How does a binder cover a surface where carboxylates crowd against aromatic rings and a strand offers its backbone for hydrogen bonding? That was the problem posed by this site on Immunity protein 22 from Bacillota. All structures and binding changes here came from a computational model, with nothing measured at the bench.

The target sequence was: MKTYYVWIGTFEECDFEEYWDNETYENETELWKKGQRAKPGEDLKCGFCKEMGLEEFDKKDFWFSVRTSLCNTRELAKDYIADLDEFERKCKEKGILEGNVIWGVSVDDFPDLEPEACGSMAYVGEVEC

The starting binder, a nanobody, was: QLQLVESGGGLVQAGGSMRLSCAASGTVSEYAVGWHRQAPGKQRELVARIMLGYTKYDDSVKGRFTISRDNTKNTVYLQMNSLKVEDTAVYYCAAMALNYRPGTGDDFGYWGQGTQVTVSS

The two are predicted to dock like this:
């Protein structure tokens, strides 16, 4: 089992992809390092990287689920989180009742992250998965 | 693994219309599917995206392009009307998984090979 920072959010349409997908910024950064392109601006970063002050993160470092409609926190978490009773209690303590996206990022790979700086999603806590 | 195959690109005169198709090897309703384009020397940019019946368009194509989905054929379309020379680019179909977990063998995103659209004046 690994520990993750976990957020729940509500995203309209396809907006969540723009929040986590940093590939364009990372590709332009590689071209810049090779002398082929100008250094990319910060506004090319995905939303998560902007909010967290990150340049990049690896596909191995996160998981997510995007649902077709708003779901309660237990339904969002059921396939990702080991202790659903504990998770639901954490959510209720913070007034998080529902969402259509759940997002987890590895604590071990990002021990100095400031998860409360996220303005786009509600931070639940560090959770064993 | 989801495979995406674009078709429908080619040469068209400005003011004309063209329809791109993106055929998927699996159930497209489980993905956020979009069209991206890349002109020479430019960054690849989102053109249109569809998820769960909701659509999003880049401002430069709004009112001219329409994205749609046929779940029975696992195909996403981009209808392009009132084409301009500046629409000239390679158009890529892309799908983002709705559920992702590392170590399952699946990826969170899939891209087609691209199809060239050339708009002549």
């Amino acid at each position: 089992m690994k520990t993750y920072y976990v957020w729940i959010g509500t995203f309209e349409e396809c907006d969540f992809e723009e929040y986590w997908d940093n590939e364009t910024y990372e590709n332009e950064t590689e071209l810049w390092k090779k002398g082929q392109r100008a250094k990319p601006g910060e506004d090319l970063k995905c939303g998560f990287c902007k909010e967290m002050g990150l340049e990049e993160f690896d596909k191995k470092d996160f998981w997510f689920s995007v649902r077709t409609s708003l779901c309660n926190t237990r339904e969002l978490a059921k396939d990702y989180i080991a202790d659903l009773d504990e998770f639901e209690r954490k959510c209720k303590e913070k007034g998080i009742l529902e969402g259509n996206v759940i997002w987890g990022v590895s604590v071990d790979d990002f021990p100095d992250l400031e998860p409360e700086a996220c303005g786009s999603m509600a931070y639940v806590g560090e959770v064993e998965c | 693994q989801l495979q995406l195959v674009e078709s429908g690109g080619g040469l068209v005169q400005a003011g004309g219309s063209m329809r791109l198709s993106c055929a998927a090897s699996g159930t497209v309703s489980e993905y956020a599917v979009g069209w991206h384009r890349q002109a020479p020397g430019k960054q690849r940019e989102l053109v249109a995206r569809i998820m769960l019946g909701y659509t999003k368009y880049d401002d430069s194509v709004k009112g001219r392009f329409t994205i749609s989905r046929d779940n029975t054929k696992n195909t996403v379309y981009l209808q392009m009307n009132s084409l301009k020379v500046e629409d000239t680019a390679v158009y890529y179909c892309a799908a983002m998984a709705l559920n992702y977990r590392p170590g399952t063998g699946d990826d969170f995103g899939y891209w087609g090979q691209g199809t060239q659209v050339t708009v002549s004046s």

Residues were numbered sequentially along each chain, not by an antibody scheme. The binder's CDR2 faced an acidic stretch, where its Arg49 paired with target Glu17, and its Lys56 with target Asp15 and Glu18. In CDR3, Leu98 and Tyr100 formed backbone hydrogen bonds with target Val66 and Phe64, while Phe108 lay against target Trp20, Lys59, Phe62 and Phe64. Each mutant of the binder was made from the running best, initially this design, and compared with it.

The first mutant, Tyr54 to Arg, left predicted binding about the same. The tyrosine had rested against target Glu13, and arginine kept that contact while adding a salt bridge. Perhaps the ion pair only repaid the cost of shedding water. The mutation was not kept.

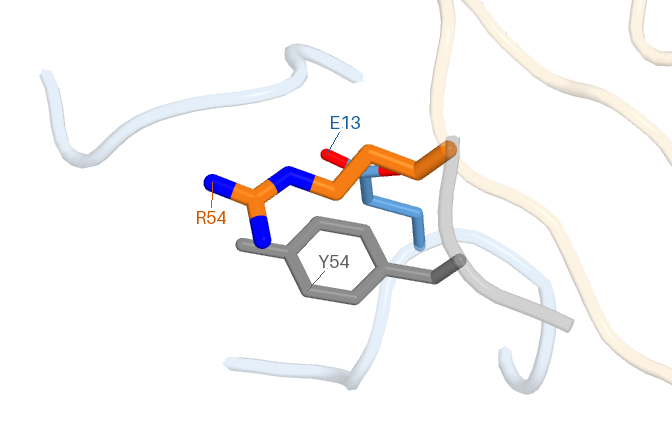
Tyr54 to Arg beside target Glu13, with the old side chain gray, the new one orange and target residues blue. In every panel, a dashed line is a polar contact in that particular model; the text goes by what most predictions agree on, which may be fewer bonds.

Arg49 to Lys with Tyr100 to Phe made no appreciable difference in the model, and neither was retained. Lysine reproduced arginine's hydrogen bond to the backbone of target Cys14 and its salt bridge with Glu17. Phenylalanine lost the hydrogen bond to target Lys59 but stayed against Phe62 and Phe64, suggesting that the hydroxyl was dispensable.

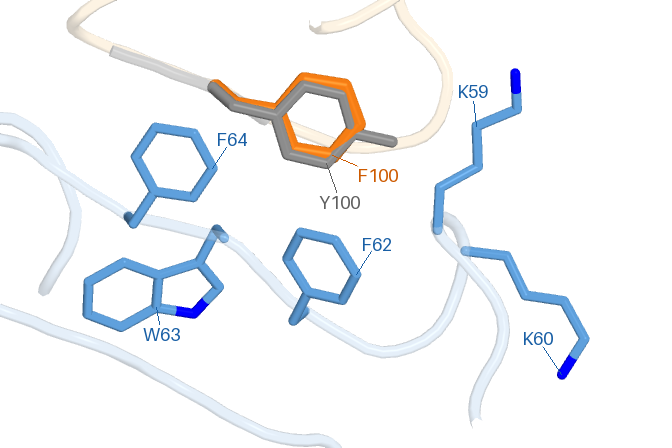
Tyr100 to Phe, with target Lys59, Lys60, Phe62, Trp63 and Phe64.

Phe108 to Trp was predicted to impair binding and was dropped. Phenylalanine had nestled among target Trp20, Lys59, Phe62 and Phe64. The larger indole may not have fitted there, but the model could not place this mutant reliably, so its contacts offered no explanation.

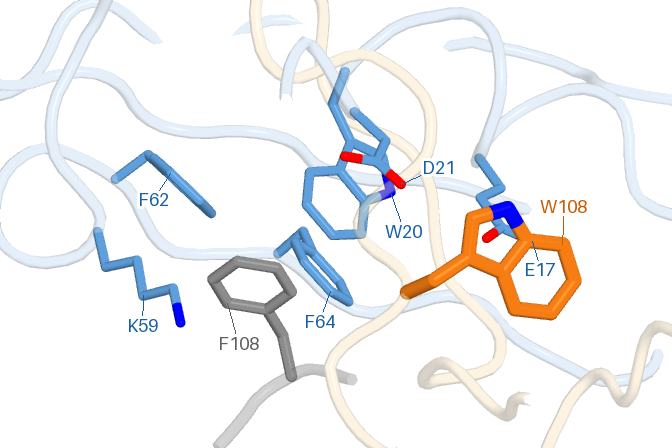
Phe108 to Trp, laid onto the earlier design's pose, with target Trp20, Lys59, Phe62 and Phe64.

Gly109 to Arg brought a predicted gain and became the running best. Glycine had made no consistent contact from this CDR3 position, whereas arginine formed salt bridges with target Asp21 and Glu23. A long, positive side chain apparently suited acidic groups that had been out of reach.

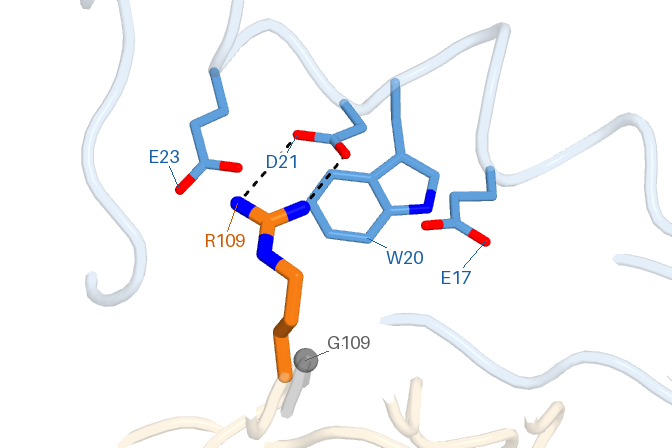
Gly109 to Arg, with target Glu17, Trp20, Asp21 and Glu23.

With Tyr54 to Pro, predicted binding held level, so tyrosine stayed. In the running best, the tyrosine only grazed target Thr68, and proline lay against Glu13 instead. Tolerance of both arginine and proline suggested that little depended on this side chain.

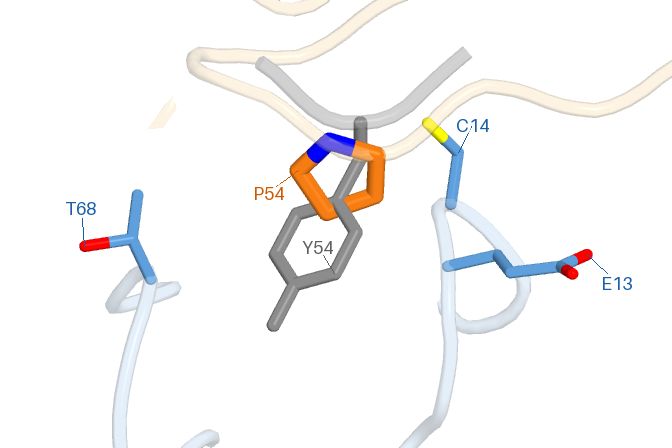
Tyr54 to Pro, with target Glu13, Cys14 and Thr68.

Lys56 to Glu produced a large predicted loss and was discarded. Lysine had paired with target Asp15 and Glu18, which would presumably repel a glutamate. The binder shifted to a different pose, in which its Glu56 paired with target Lys59 and its Arg49 lost hold of target Cys14. The new salt bridge thus belonged to a less favorable arrangement overall.

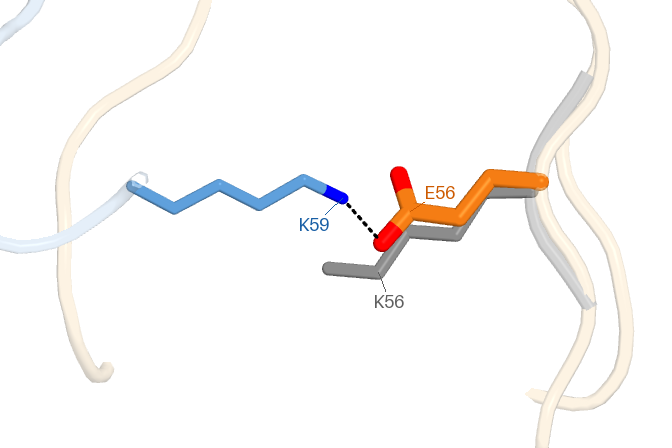
Lys56 to Glu, with target Lys59 and the old binder laid onto the new pose.

Together, Met51 to Val and Leu52 to Phe were predicted to improve binding, and both were carried forward. In CDR2, position 51 exchanged contact with target Val66 for Cys14, while the phenylalanine extended leucine's contact with target Thr68 to Arg67. Better packing may have outweighed the loss of binder Arg49's hydrogen bond to target Cys14, though neither mutation could be credited alone.

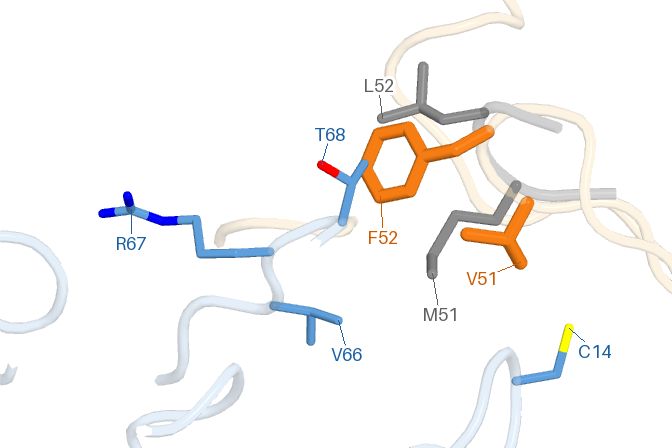
Met51 to Val and Leu52 to Phe, with target Cys14, Val66, Arg67 and Thr68.

A mutant combining Lys56 to Arg and Pro102 to Asp was far less likely to bind, by the model, and was set aside. Arginine kept the salt bridge to target Asp15 but not Glu18. Aspartate gave up proline's contact with target Trp63, yet gained a salt bridge to Lys2 and hydrogen bonds to Tyr4 and Phe62. These contacts did not readily explain the loss; removing proline may have loosened CDR3.

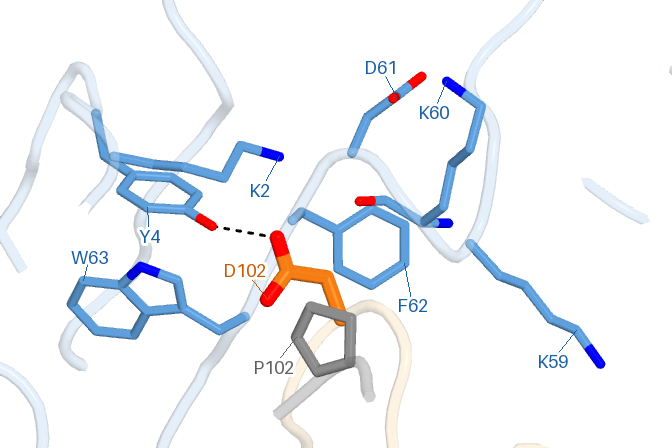
Pro102 to Asp, with target Lys2, Tyr4, Lys60, Phe62 and Trp63.

Tyr100 to Met was neutral in the prediction and was not adopted. Methionine lacked the hydrogen bond to target Lys59, but still lay against Lys59, Phe62 and Phe64 and preserved the backbone pairing with Phe64. A sizeable hydrophobic side chain seemed sufficient here, even without a ring.

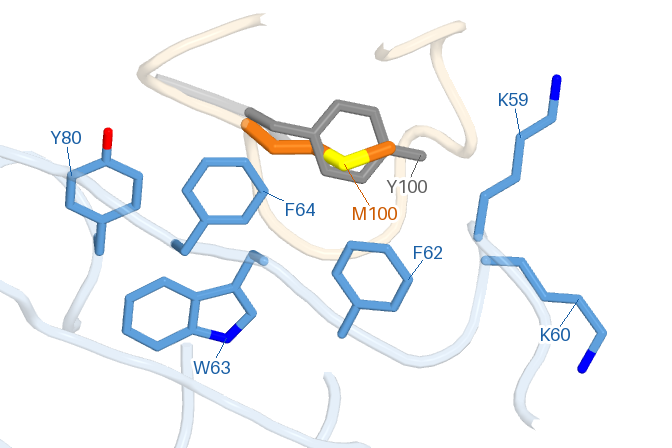
Tyr100 to Met, with target Lys59, Phe62, Trp63 and Phe64.

Phe108 to Pro was predicted to boost binding greatly, giving a new running best. Phenylalanine had by now been touching target Trp20, Lys59 and Phe62; proline met these and Phe64 too. Next door, binder Asp107 settled against target Lys59, and binder Arg109 against target Glu17 and Trp20, although salt bridges from binder Lys56 to target Glu18 and from Arg109 to target Glu23 were lost. The compact, rigid ring probably let the loop sit closer, which would also fit the result with tryptophan.

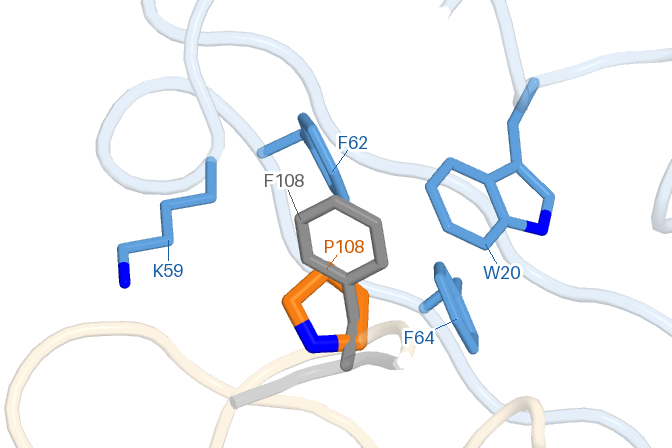
Phe108 to Pro, with target Trp20, Lys59, Phe62 and Phe64.

Ala97 to Val scarcely moved predicted binding, and alanine remained. Valine made fuller contact with target Phe64, which alanine had only brushed, while binder Arg49 stopped leaning on target Glu17. Extra hydrophobic contact evidently did not guarantee a gain.

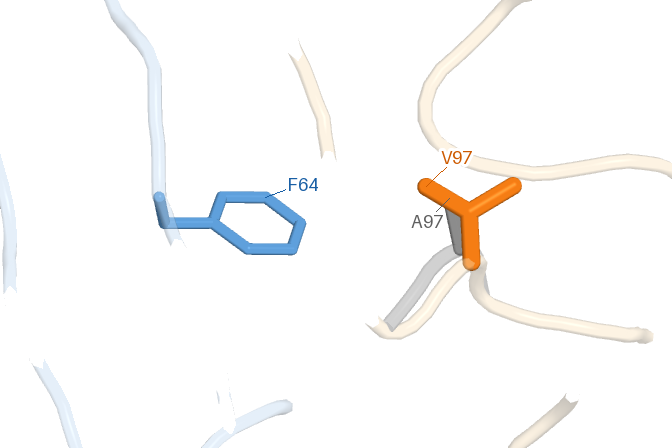
Ala97 to Val, beside target Phe64.

Arg49 to Gly with Leu98 to Ile was predicted to diminish binding, so both were left behind. Glycine gave up the salt bridges to target Glu17 and Glu18 and the hydrogen bond to Cys14. Isoleucine kept the backbone bond to target Val66 but lost leucine's packing there. Either loss could have been responsible.

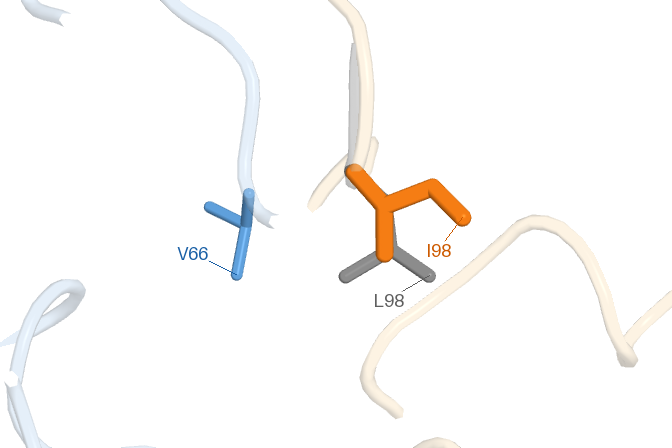
Leu98 to Ile, beside target Val66.

For Leu98 to Thr with Pro108 to Trp, the outcome was a large predicted loss, and the running best stood. The pose shifted, leaving tryptophan without a stable contact in place of proline's seat among the target's aromatic rings. Threonine hydrogen-bonded to target Val66 but no longer packed against it. Excess bulk at 108 was again plausible, although threonine may have contributed.

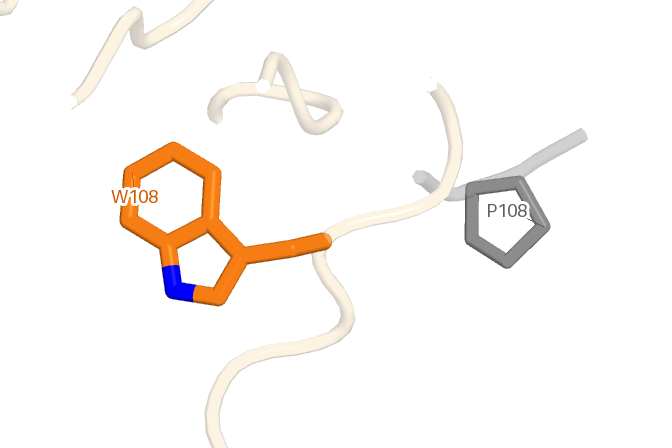
Pro108 to Trp, with the old binder laid onto the new pose and no target residue near enough to draw.

Val51 to Ile gave neither a predicted gain nor a loss, and valine was kept. Isoleucine maintained the contact with target Cys14 and reached Glu13, while binder Arg109 came away from target Trp20. There seemed to be room for another carbon, but no net benefit.

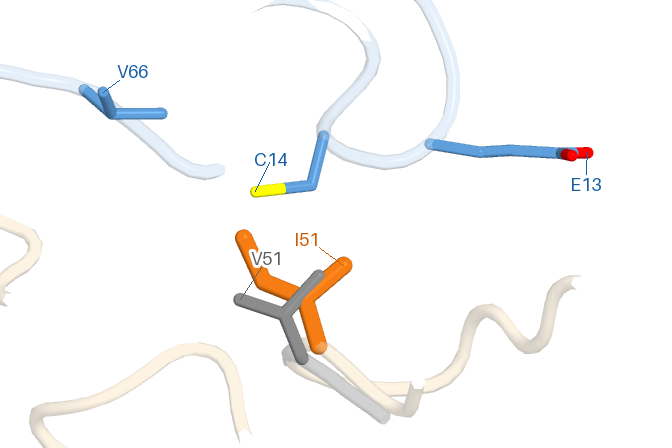
Val51 to Ile, with target Glu13, Cys14 and Val66.

The mutant carrying Tyr54 to Lys and Lys56 to Val was about as likely to bind as the running best, by the model, and did not replace it. Lys54 made no lasting contact, while Val56 took over the tyrosine's contact with target Glu13 and gave up the salt bridge to Asp15. Binder Arg49 gained a hydrogen bond to the backbone of target Glu13. Losing the charge at 56 therefore seemed tolerable, at least in this pairing, unlike reversing it.

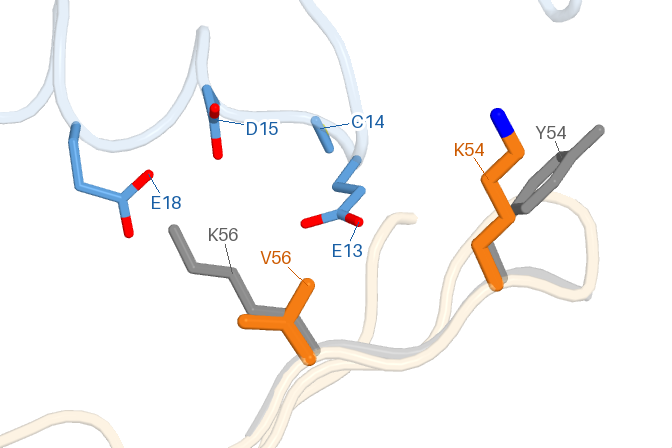
Tyr54 to Lys and Lys56 to Val, with target Glu13, Cys14, Asp15 and Glu18.

Leu98 to Phe with Pro102 to Gln was predicted to impair binding and went no further. Phenylalanine preserved both the backbone bond and the packing with target Val66. Glutamine, however, only skimmed the surface around target Lys60 and Trp63, where proline had rested. That made position 102 the likelier cause, without isolating it.

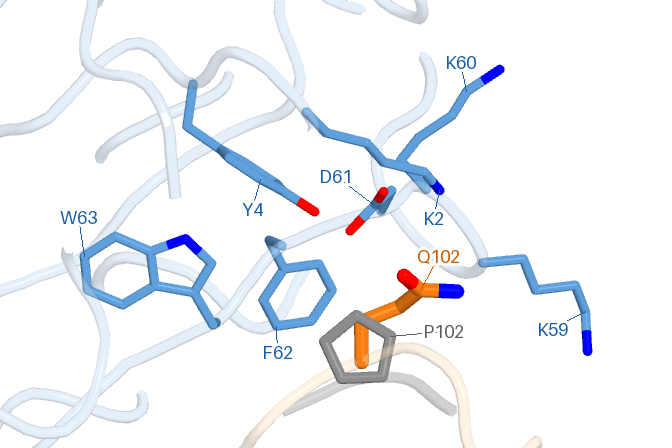
Pro102 to Gln, with target Tyr4, Lys60, Phe62 and Trp63.

Met96 to Phe left the prediction essentially unchanged, so methionine stayed. The ring kept the contacts with target Glu17 and Trp20 and added Asp21, but binder Arg109 lost its packing and salt bridge with target Glu17. Such gains and losses may have cancelled.

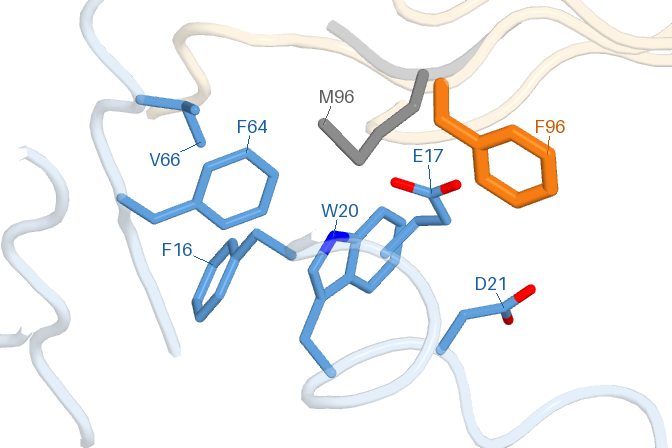
Met96 to Phe, with target Glu17, Trp20, Asp21 and Phe64.

Met96 to Phe combined with Arg109 to Lys was predicted to diminish binding sharply and was rejected. The pose shifted, and neither position held on to the target, whereas arginine had paired with target Glu17 and Asp21 and lain against Trp20. Since Phe96 alone had been tolerated, the lysine was implicated, by itself or in combination. Its ammonium group may have been unable to replace a flat guanidinium that could span carboxylates and rest on a ring.

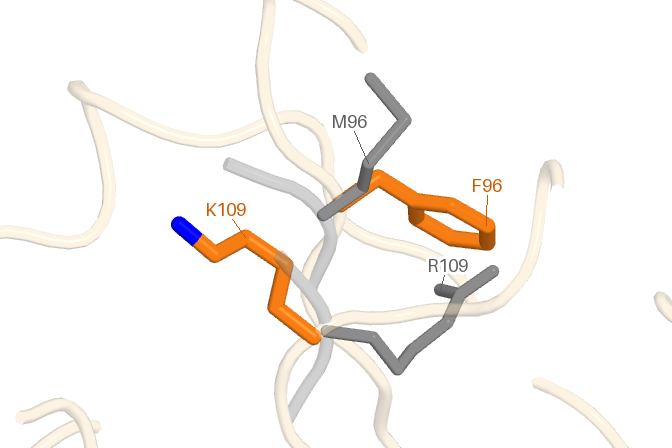
Met96 to Phe and Arg109 to Lys, with the old binder laid onto the new pose and no target residue near enough to draw.

The best design overall carried Met51 to Val, Leu52 to Phe, Phe108 to Pro and Gly109 to Arg. By the model, it was far more likely to bind than the start, and its interface was predicted with confidence.

Its sequence was: QLQLVESGGGLVQAGGSMRLSCAASGTVSEYAVGWHRQAPGKQRELVARIVFGYTKYDDSVKGRFTISRDNTKNTVYLQMNSLKVEDTAVYYCAAMALNYRPGTGDDPRYWGQGTQVTVSS

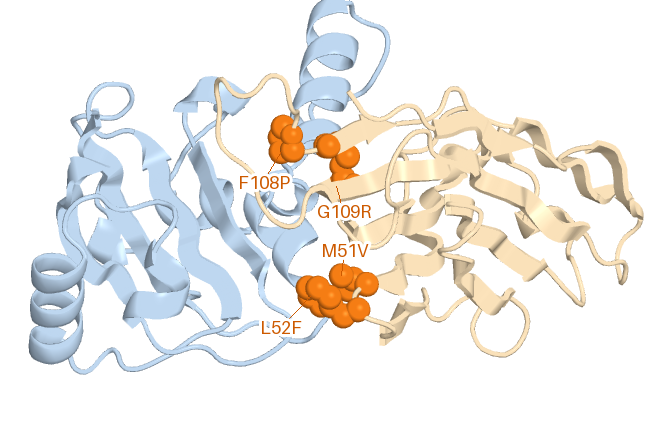
The final complex, with the target pale blue, the binder pale orange and the side chains that differ from the start as orange spheres.

What, then, did this target want? In the binder's CDR3, the predictions favored a compact proline at 108 against the target's aromatic cluster, and arginine at 109 reaching target Glu17, Trp20 and Asp21. Binder positions 98 and 100 paired with the target strand through their backbones, with leucine retained at 98 and tyrosine, phenylalanine or methionine serving at 100. In CDR2, the predictions favored a positive side chain at 49 facing the acidic helix, and valine or isoleucine at 51 alongside phenylalanine at 52, while 54 was permissive.

They argued against tryptophan at binder position 108 and a negative charge at 56. More tentatively, because these came only in double mutants, they also disfavored stripping the side chain from 49, replacing Pro102, and treating lysine as a substitute for Arg109.